Mutations at the interface between a nanobody and a BrnT family toxin

The target was a BrnT family toxin from Spirochaetales, possibly a single domain of the full protein. Its binding site centred on a strand and the adjoining loop, flanked by helical segments bearing aromatic and polar side chains. The binder was a nanobody (VHH). Nothing was measured: the structures came from prediction, and the effect of each sequence change was judged from the computed interface. Residues are numbered sequentially along each chain, not by an antibody convention.

Target sequence: MRLDGIDWDDEKNATNKRLHHVDFEDAQYIFWDGNRLEREDKSEGNTSGEERWQTLGMVGKTLFVVYAERGNAKRIITARIATKKERRSYNGYYQIEGEGWTKAT

Starting nanobody sequence: QVQLQESGGGLVQAGGSLRLSCKASGITFPFDVTTWYRQAPGKERELVALIYKDGNQGTVDSVKGRFTISRDNVQNTVYLEMNNLKPEDTAVYYCNANEQSLEAEYWGQGTQVTVSS

Here is the predicted structure of the unmutated complex.
């Protein structure tokens, strides 16, 4: 069951589970993490014109989640286990590394 | 040093109930997040439920309405109350805790839950 304000494409979730072994049904809990980090996804791969965001947060393990804002909803696009560098950013090194992360309030 | 100890597992008939406990020892107070995982034989470990320091909590769809996660901050214990148990809930259940300020992850040893049909 999806949390209020969260959605995704079921076919993309199936692909994400196969490639990354992360289910969006689990990844959506990243938005409950008050310590999560966020930054705007300015990659050239965004062809939709939607604002995309990158999020580091804990759902058991530290996850990296990309989502798009659409009206009042967040649409999960990808979810994977965070890299070592990303875990270090989440654990409080983000300001030293200069990677553009900000804490969600 | 922090240790997590699970208890409350066992053998139960389908439709029955169990309450798992994850007791933290040491000086650590509520962790940033505490998570219950389970792993059935031949399957990957899967998330079951979580609770954050601020009290936000959730359970995965396969157990929603049957399992409840809760925390007692006086006893430093996180519970998983499992109702209407099914044979497919049979697994080893693990407690996991993460604390961002310490860059620390802790695991319990696991407790076996077996649900007979």
């Amino acid at each position: 069951m999806r949390l209020d304000g969260i959605d995704w494409d079921d076919e993309k979730n199936a692909t994400n589970k196969r490639l990354h072994h992360v289910d969006f049904e689990d990844a959506q809990y990243i938005f409950w993490d008050g310590n999560r980090l966020e930054r705007e996804d300015k990659s050239e791969g965004n062809t939709s014109g939607e604002e995309r965001w990158q999020t580091l947060g804990m759902v058991g393990k530290t996850l990296f989640v990309v989502y798009a804002e659409r009206g009042n909803a967040k649409r999960i696009i990808t979810a994977r286990i965070a890299t070592k560098k990303e875990r270090r950013s989440y654990n409080g090194y983000y300001q030293i590394e200069g990677e553009g992360w900000t804490k969600a309030t | 040093q922090v240790q997590l100890q699970e208890s409350g597992g066992g053998l139960v008939q389908a439709g029955g109930s169990l309450r798992l406990s994850c007791k933290a020892s040491g000086i650590t107070f509520p962790f940033d997040v505490t998570t219950w995982y389970r792993q059935a034989p031949g399957k990957e470990r899967e998330l079951v439920a979580l609770i954050y320091k601020d009290g936000n909590q959730g359970t995965v769809d396969s157990v929603k309405g049957r399992f409840t996660i809760s925390r007692d901050n006086v006893q430093n214990t996180v519970y998983l109350e499992m109702n209407n148990l099914k044979p497919e809930d049979t697994a080893v259940y693990y407690c996991n805790a993460n604390e961002q300020s310490l860059e620390a992850e802790y695991w319990g040893q696991g407790t076996q839950v077996t649900v007979s049909s």

In the starting model, binder V33 in CDR1 rested on target M58. In CDR2, Y52 lay against target W32 and D33 and hydrogen bonded to the backbone of Y29 and M58. CDR3 reached target G60 through N98, and target Y90 and N91 through Q100.

The first mutant combined N96H, N98Y, Q100N and S101D, all in CDR3, and was predicted to strengthen binding. H96 settled against target G60, which the asparagine had only grazed. Whereas N98 had touched target M58 and bonded to the G60 backbone, Y98 lay along M58, G60, K61 and T62 and bonded to the T62 backbone. The shorter N100 gave up target Y90 for hydrogen bonds to T62, N91 and the R87 backbone, and D101 added a bond to N91. A broad ring and compact polar groups plausibly suited this surface, although the credit could not be divided. This became the best design so far.

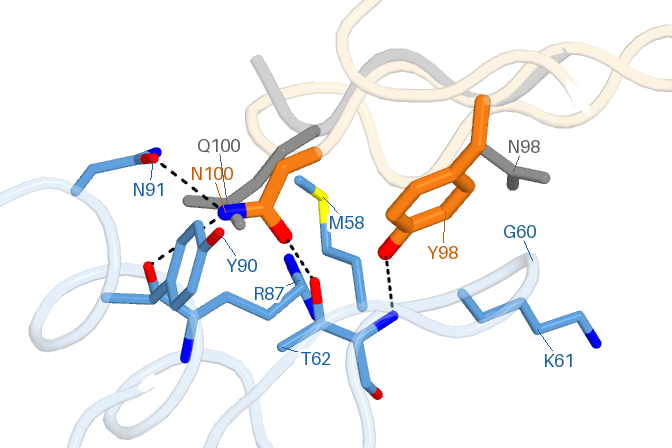
Q100N and N98Y near target M58, T62, R87 and N91, with old side chains in gray, new ones in orange and target residues in blue. Dashes in these pictures mark polar contacts in a single prediction; the discussion ignores those that don't recur across predictions.

Introducing G58Y in CDR2 with Y98D, N100D and E105Y in CDR3 was predicted to be very damaging. The model could not place this mutant reliably, so its contacts were unknown. It had lost the ring at 98, the amide at 100 and the glutamate that formed a salt bridge with target K61, while gaining bulk near target W32. Any of these could have mattered.

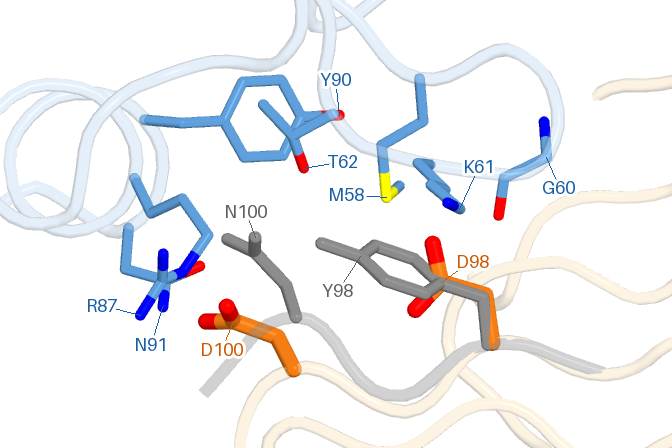
N100D and Y98D laid onto the earlier pose, near target M58, K61, T62, R87 and N91.

With V33L in CDR1 and Y98N in CDR3, the modelled interaction got weaker. Leucine touched target M58 much as valine had. Asparagine returned to its original contacts with M58 and the G60 backbone, leaving K61 and T62, and binder N100 lost its bond to target N91. The smaller footprint at 98 was the likelier cause, though this pair did not isolate it.

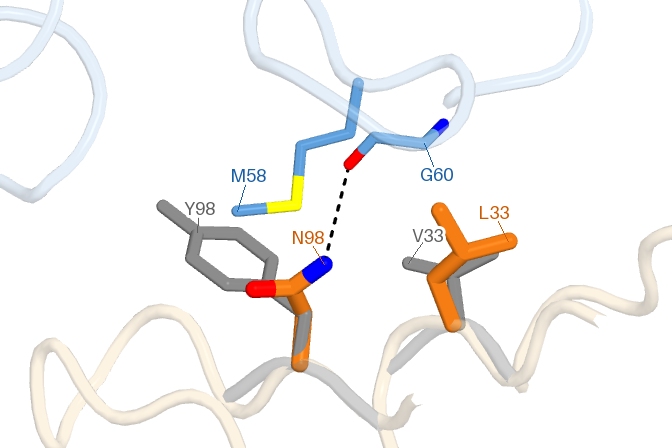
Y98N and V33L beside target M58 and G60.

The single CDR3 mutation E103S was predicted to be helpful. Glutamate had formed a salt bridge with target R87, whereas serine simply rested against that residue. The contacts did not explain the gain, although an exposed salt bridge can contribute little once the cost of desolvating and ordering its side chains is paid. S103 was carried forward in the best design so far.

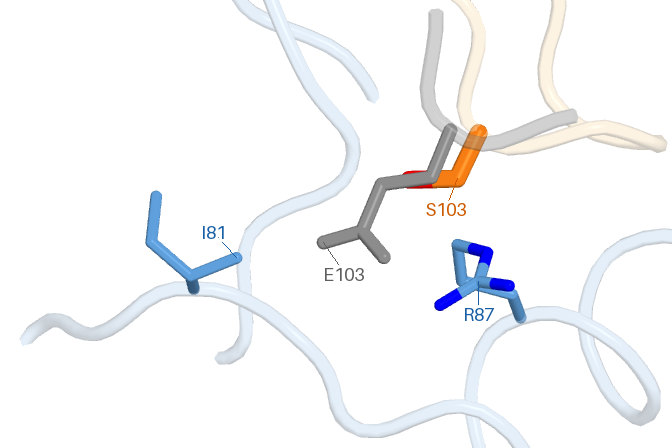
E103S beside target I81 and R87.

A mutant carrying D32M in CDR1, N56Y in CDR2, and N100L and D101H in CDR3 was much less likely to bind, by the model. No dependable pose emerged. Binder D32 had touched target M58, and N56 had been marginal. Leucine could not reproduce the side-chain hydrogen bonds of N100, and D101 had also bonded to target N91, so disruption of this polar cluster was one reasonable explanation.

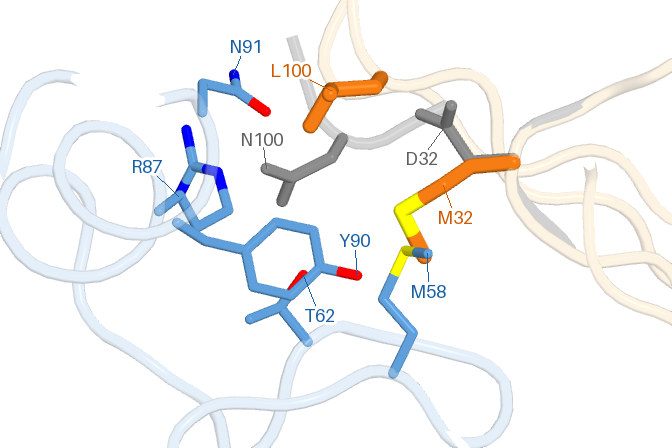
N100L and D32M laid onto the earlier pose, near target M58, T62, R87 and N91.

Y52R, alone in CDR2, was predicted to weaken binding. The tyrosine had lain against target W32, D33 and M58 while bonding to the M58 backbone. Arginine made a salt bridge with D33 but abandoned the other partners, and binder Y98 lost a hydrogen bond to target T62. The charge pair apparently could not compensate for a ring fitted between tryptophan and methionine.

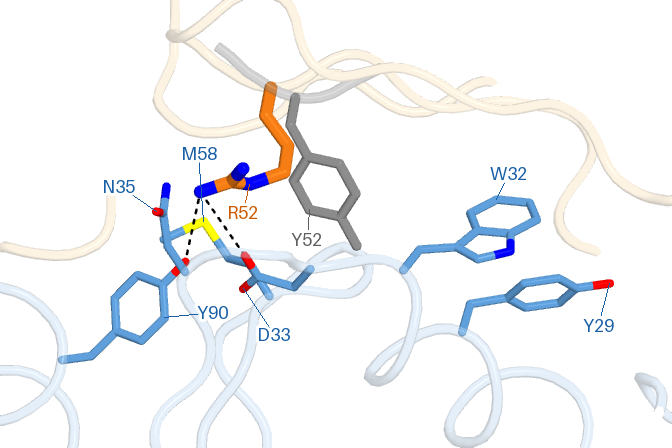
Y52R among target W32, D33 and M58.

The CDR2 mutations L50S, Y52H and D54L, together with D101T in CDR3, were predicted to be severely harmful. The resulting complex was too uncertain to interpret. Binder L50 and Y52 had both covered target W32, and their replacements offered less hydrophobic surface. In addition, leucine could not keep the hydrogen bond from D54 to target N35, and the aspartate that had bonded to target N91 was gone.

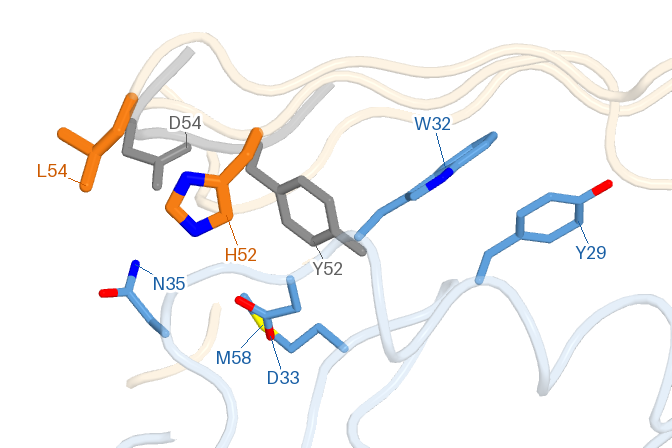
Y52H and D54L laid onto the earlier pose, near target W32, D33, N35 and M58.

When Y98N was made by itself, the modelled interaction became much weaker. Tyrosine had spanned target M58, G60, K61 and T62, bonding to both the backbone and side chain of T62; asparagine reached only M58. Binder S103 and E105 also lost their packing against target R87 and K61, respectively. This isolated the value of Y98 and suggested that it helped seat the rest of CDR3.

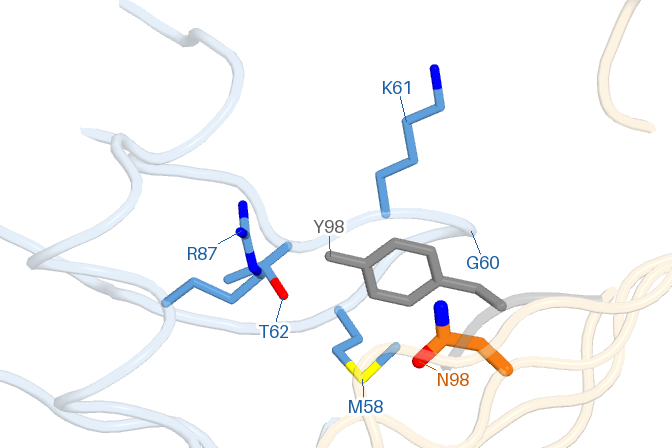
Y98N beside target M58, G60, K61 and T62.

Pairing D54N in CDR2 with N100R in CDR3 was predicted to be highly damaging. The nanobody shifted on the target, and N54 no longer bonded to target N35. R100 lacked the hydrogen bonds to T62, R87 and N91 that asparagine had made, lying instead against N35, Y90 and N91, close to the like charge of target K103. A long cationic side chain seemed ill suited to this position, though D54N may have contributed.

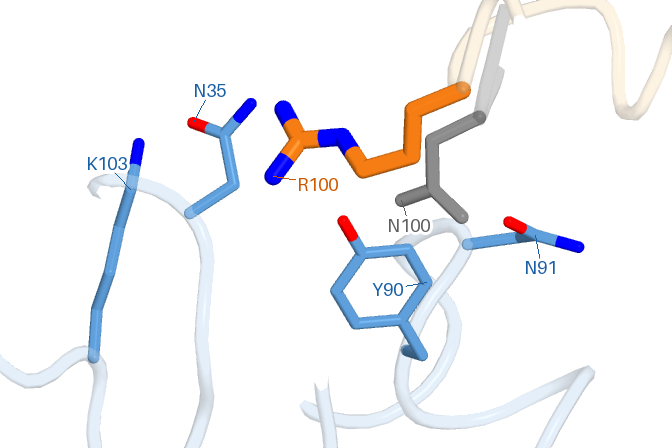
N100R with target N35, Y90, N91 and K103.

The model made binding far less likely for a mutant with Y52F, D54N and T59Y in CDR2 and H96N in CDR3. It offered no trustworthy arrangement of the chains. Phenylalanine lacked the hydroxyl with which Y52 could bond to the target M58 backbone, and H96N restored a residue that had originally made little contact with target G60. The effects of altering the partner of target N35 and enlarging binder 59 could not be separated from these.

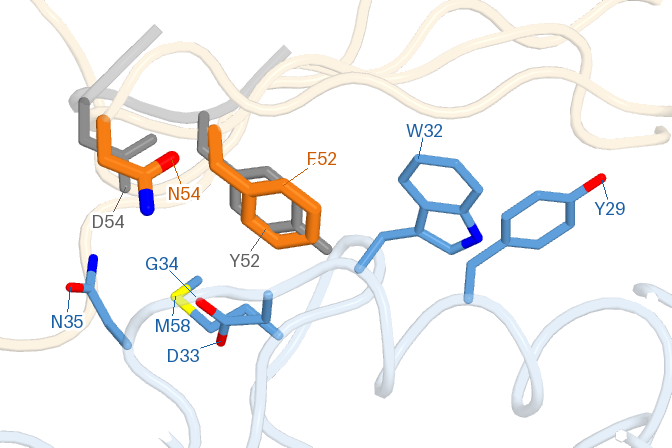
Y52F and D54N near target W32, D33, N35 and M58.

The CDR2 mutation L50Y was predicted to be harmful. Tyrosine contacted target W32 just as leucine had, but binder Y52 lost its own contact with that tryptophan. The larger ring may have crowded its neighbour, so that additional aromatic surface brought no benefit.

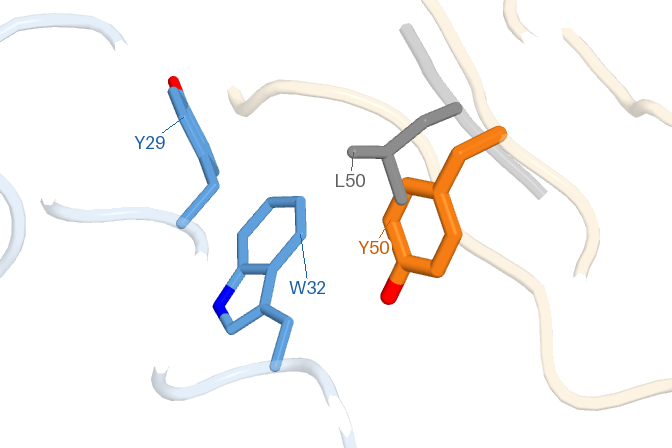
L50Y beside target Y29 and W32.

Combining D32Y in CDR1, N56L and T59S in CDR2, and E105Y in CDR3 was predicted to weaken binding greatly. In a shifted pose, binder Y32 left target M58 for D33 and N35, L56 met target W32, and S59 made a backbone bond to target Y29. Y105 exchanged the K61 salt bridge for contacts with target M58, T62 and N91. These gains apparently did not offset the lost arrangement, in which binder Y52 had touched M58 and framework L47 had touched Y29.

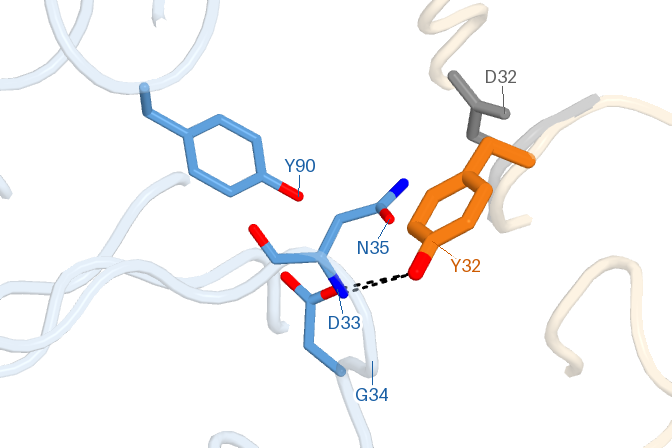
D32Y near target D33, G34, N35 and Y90.

Y52F in CDR2, accompanied by H96S, N100E and E105Q in CDR3, left the nanobody much less likely to bind, by the model. Its position on the target was unresolved. The mutations removed the hydroxyl at 52, the ring over target G60, the compact amide between target T62 and N91, and the charge opposite target K61. No single loss could be blamed.

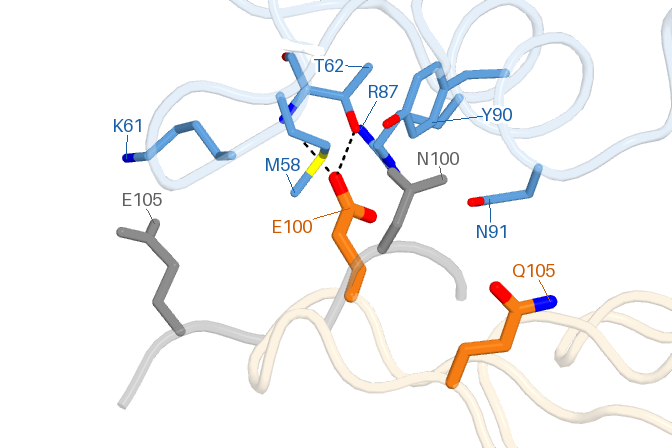
N100E and E105Q near target K61, T62, R87 and N91.

The modelled interaction weakened with Y52W, G58I and T59S in CDR2 plus N100D in CDR3. W52 retained target W32, D33 and the M58 backbone bond but no longer packed against M58. Binder I58 gained target Y29 and W32, while L50 lost W32 and S59 made no lasting contact. D100 still bonded to target T62 and N91 but lost a bond to the R87 backbone, consistent with a carboxylate being unable to donate as an amide does. Several modest losses may have added up.

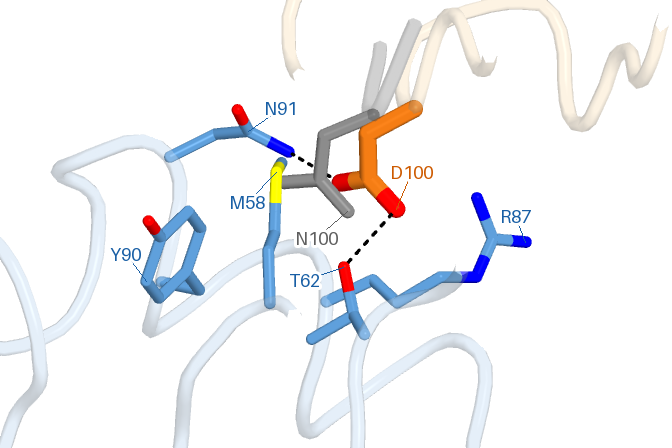
N100D among target M58, T62, R87 and N91.

V33L in CDR1 with N56S in CDR2 was predicted to be advantageous. Valine had touched only target M58, whereas leucine now extended across M58, V59 and G60. S56 made no persistent contact, but asparagine had scarcely made any, and binder D101 lost its bond to target N91. Wider hydrophobic coverage was the more evident explanation, although neither mutation was tested alone. Both entered the best design so far.

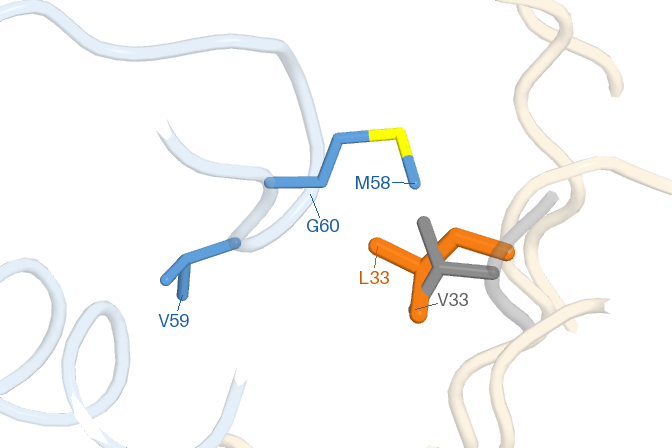
V33L against target M58, V59 and G60.

On this background, the CDR3 pair Y98N and D101E was predicted to be strongly damaging. N98 reached only target M58 and the G60 backbone, while position 101 remained peripheral with either acid. Binder N100 lost its packing on target N91 and a bond to the R87 backbone, and S103 left R87. The pattern again suggested that the tyrosine supported neighbouring contacts.

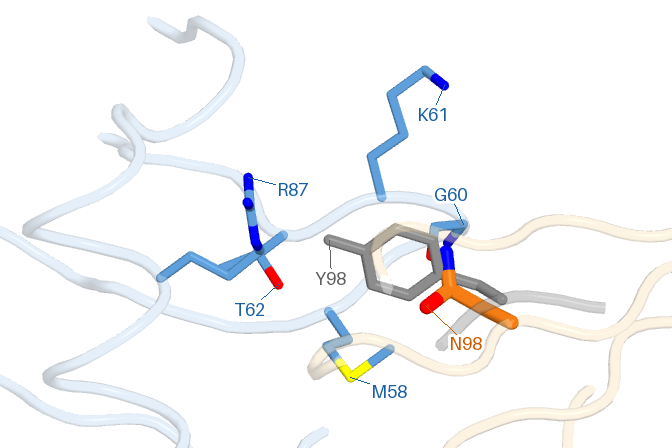
Y98N with target M58, G60, K61, T62 and R87.

Y98R alone was predicted to weaken binding drastically. No reliable complex was obtained in place of the one in which tyrosine had covered target M58 to T62. Arginine supplied length without the aromatic ring, and its charge may have been unwelcome near target K61 and R87.

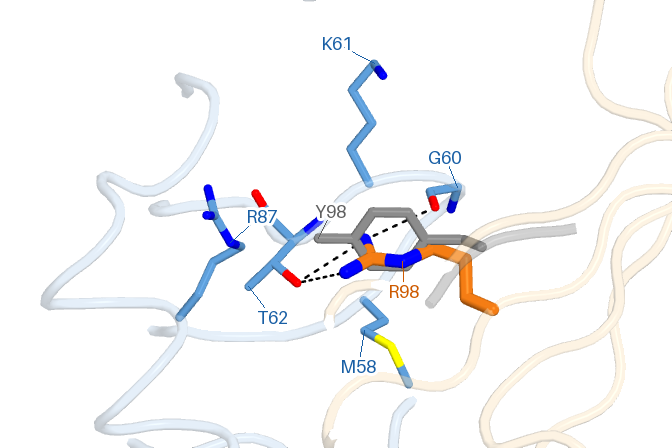
Y98R near target M58, K61, T62 and R87.

The best design overall carried V33L, N56S, N96H, N98Y, Q100N, S101D and E103S. It had a confidently modelled interface and was predicted to bind much more strongly than the starting nanobody.

Final nanobody sequence: QVQLQESGGGLVQAGGSLRLSCKASGITFPFDLTTWYRQAPGKERELVALIYKDGSQGTVDSVKGRFTISRDNVQNTVYLEMNNLKPEDTAVYYCHAYENDLSAEYWGQGTQVTVSS

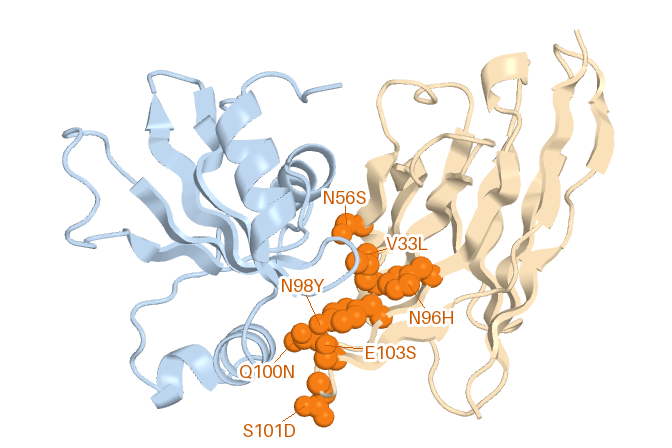
The final complex, with the target in pale blue, the binder in pale orange and side chains that differ from the start as orange spheres.

The predictions favored a binder that covered the target's M58 to T62 segment with ring and aliphatic surface. Tyrosine at binder 98 had the clearest support, assisted by leucine at 33 and histidine at 96, whose evidence came from combined mutations. Around target W32, they favored tyrosine at 52, bonded to the M58 backbone, beside leucine at 50. Target T62, R87 and N91 appeared to suit a short amide at 100, with serine preferred to glutamate at 103. Acids at 54 and 105 complemented target N35 and K61, though neither was tested separately. The model argued against asparagine or arginine at 98, arginine at 52 and tyrosine at 50, and every mutant that replaced N100 fared worse. Fitted packing and hydrogen bonds were preferred to a salt bridge gained at their expense.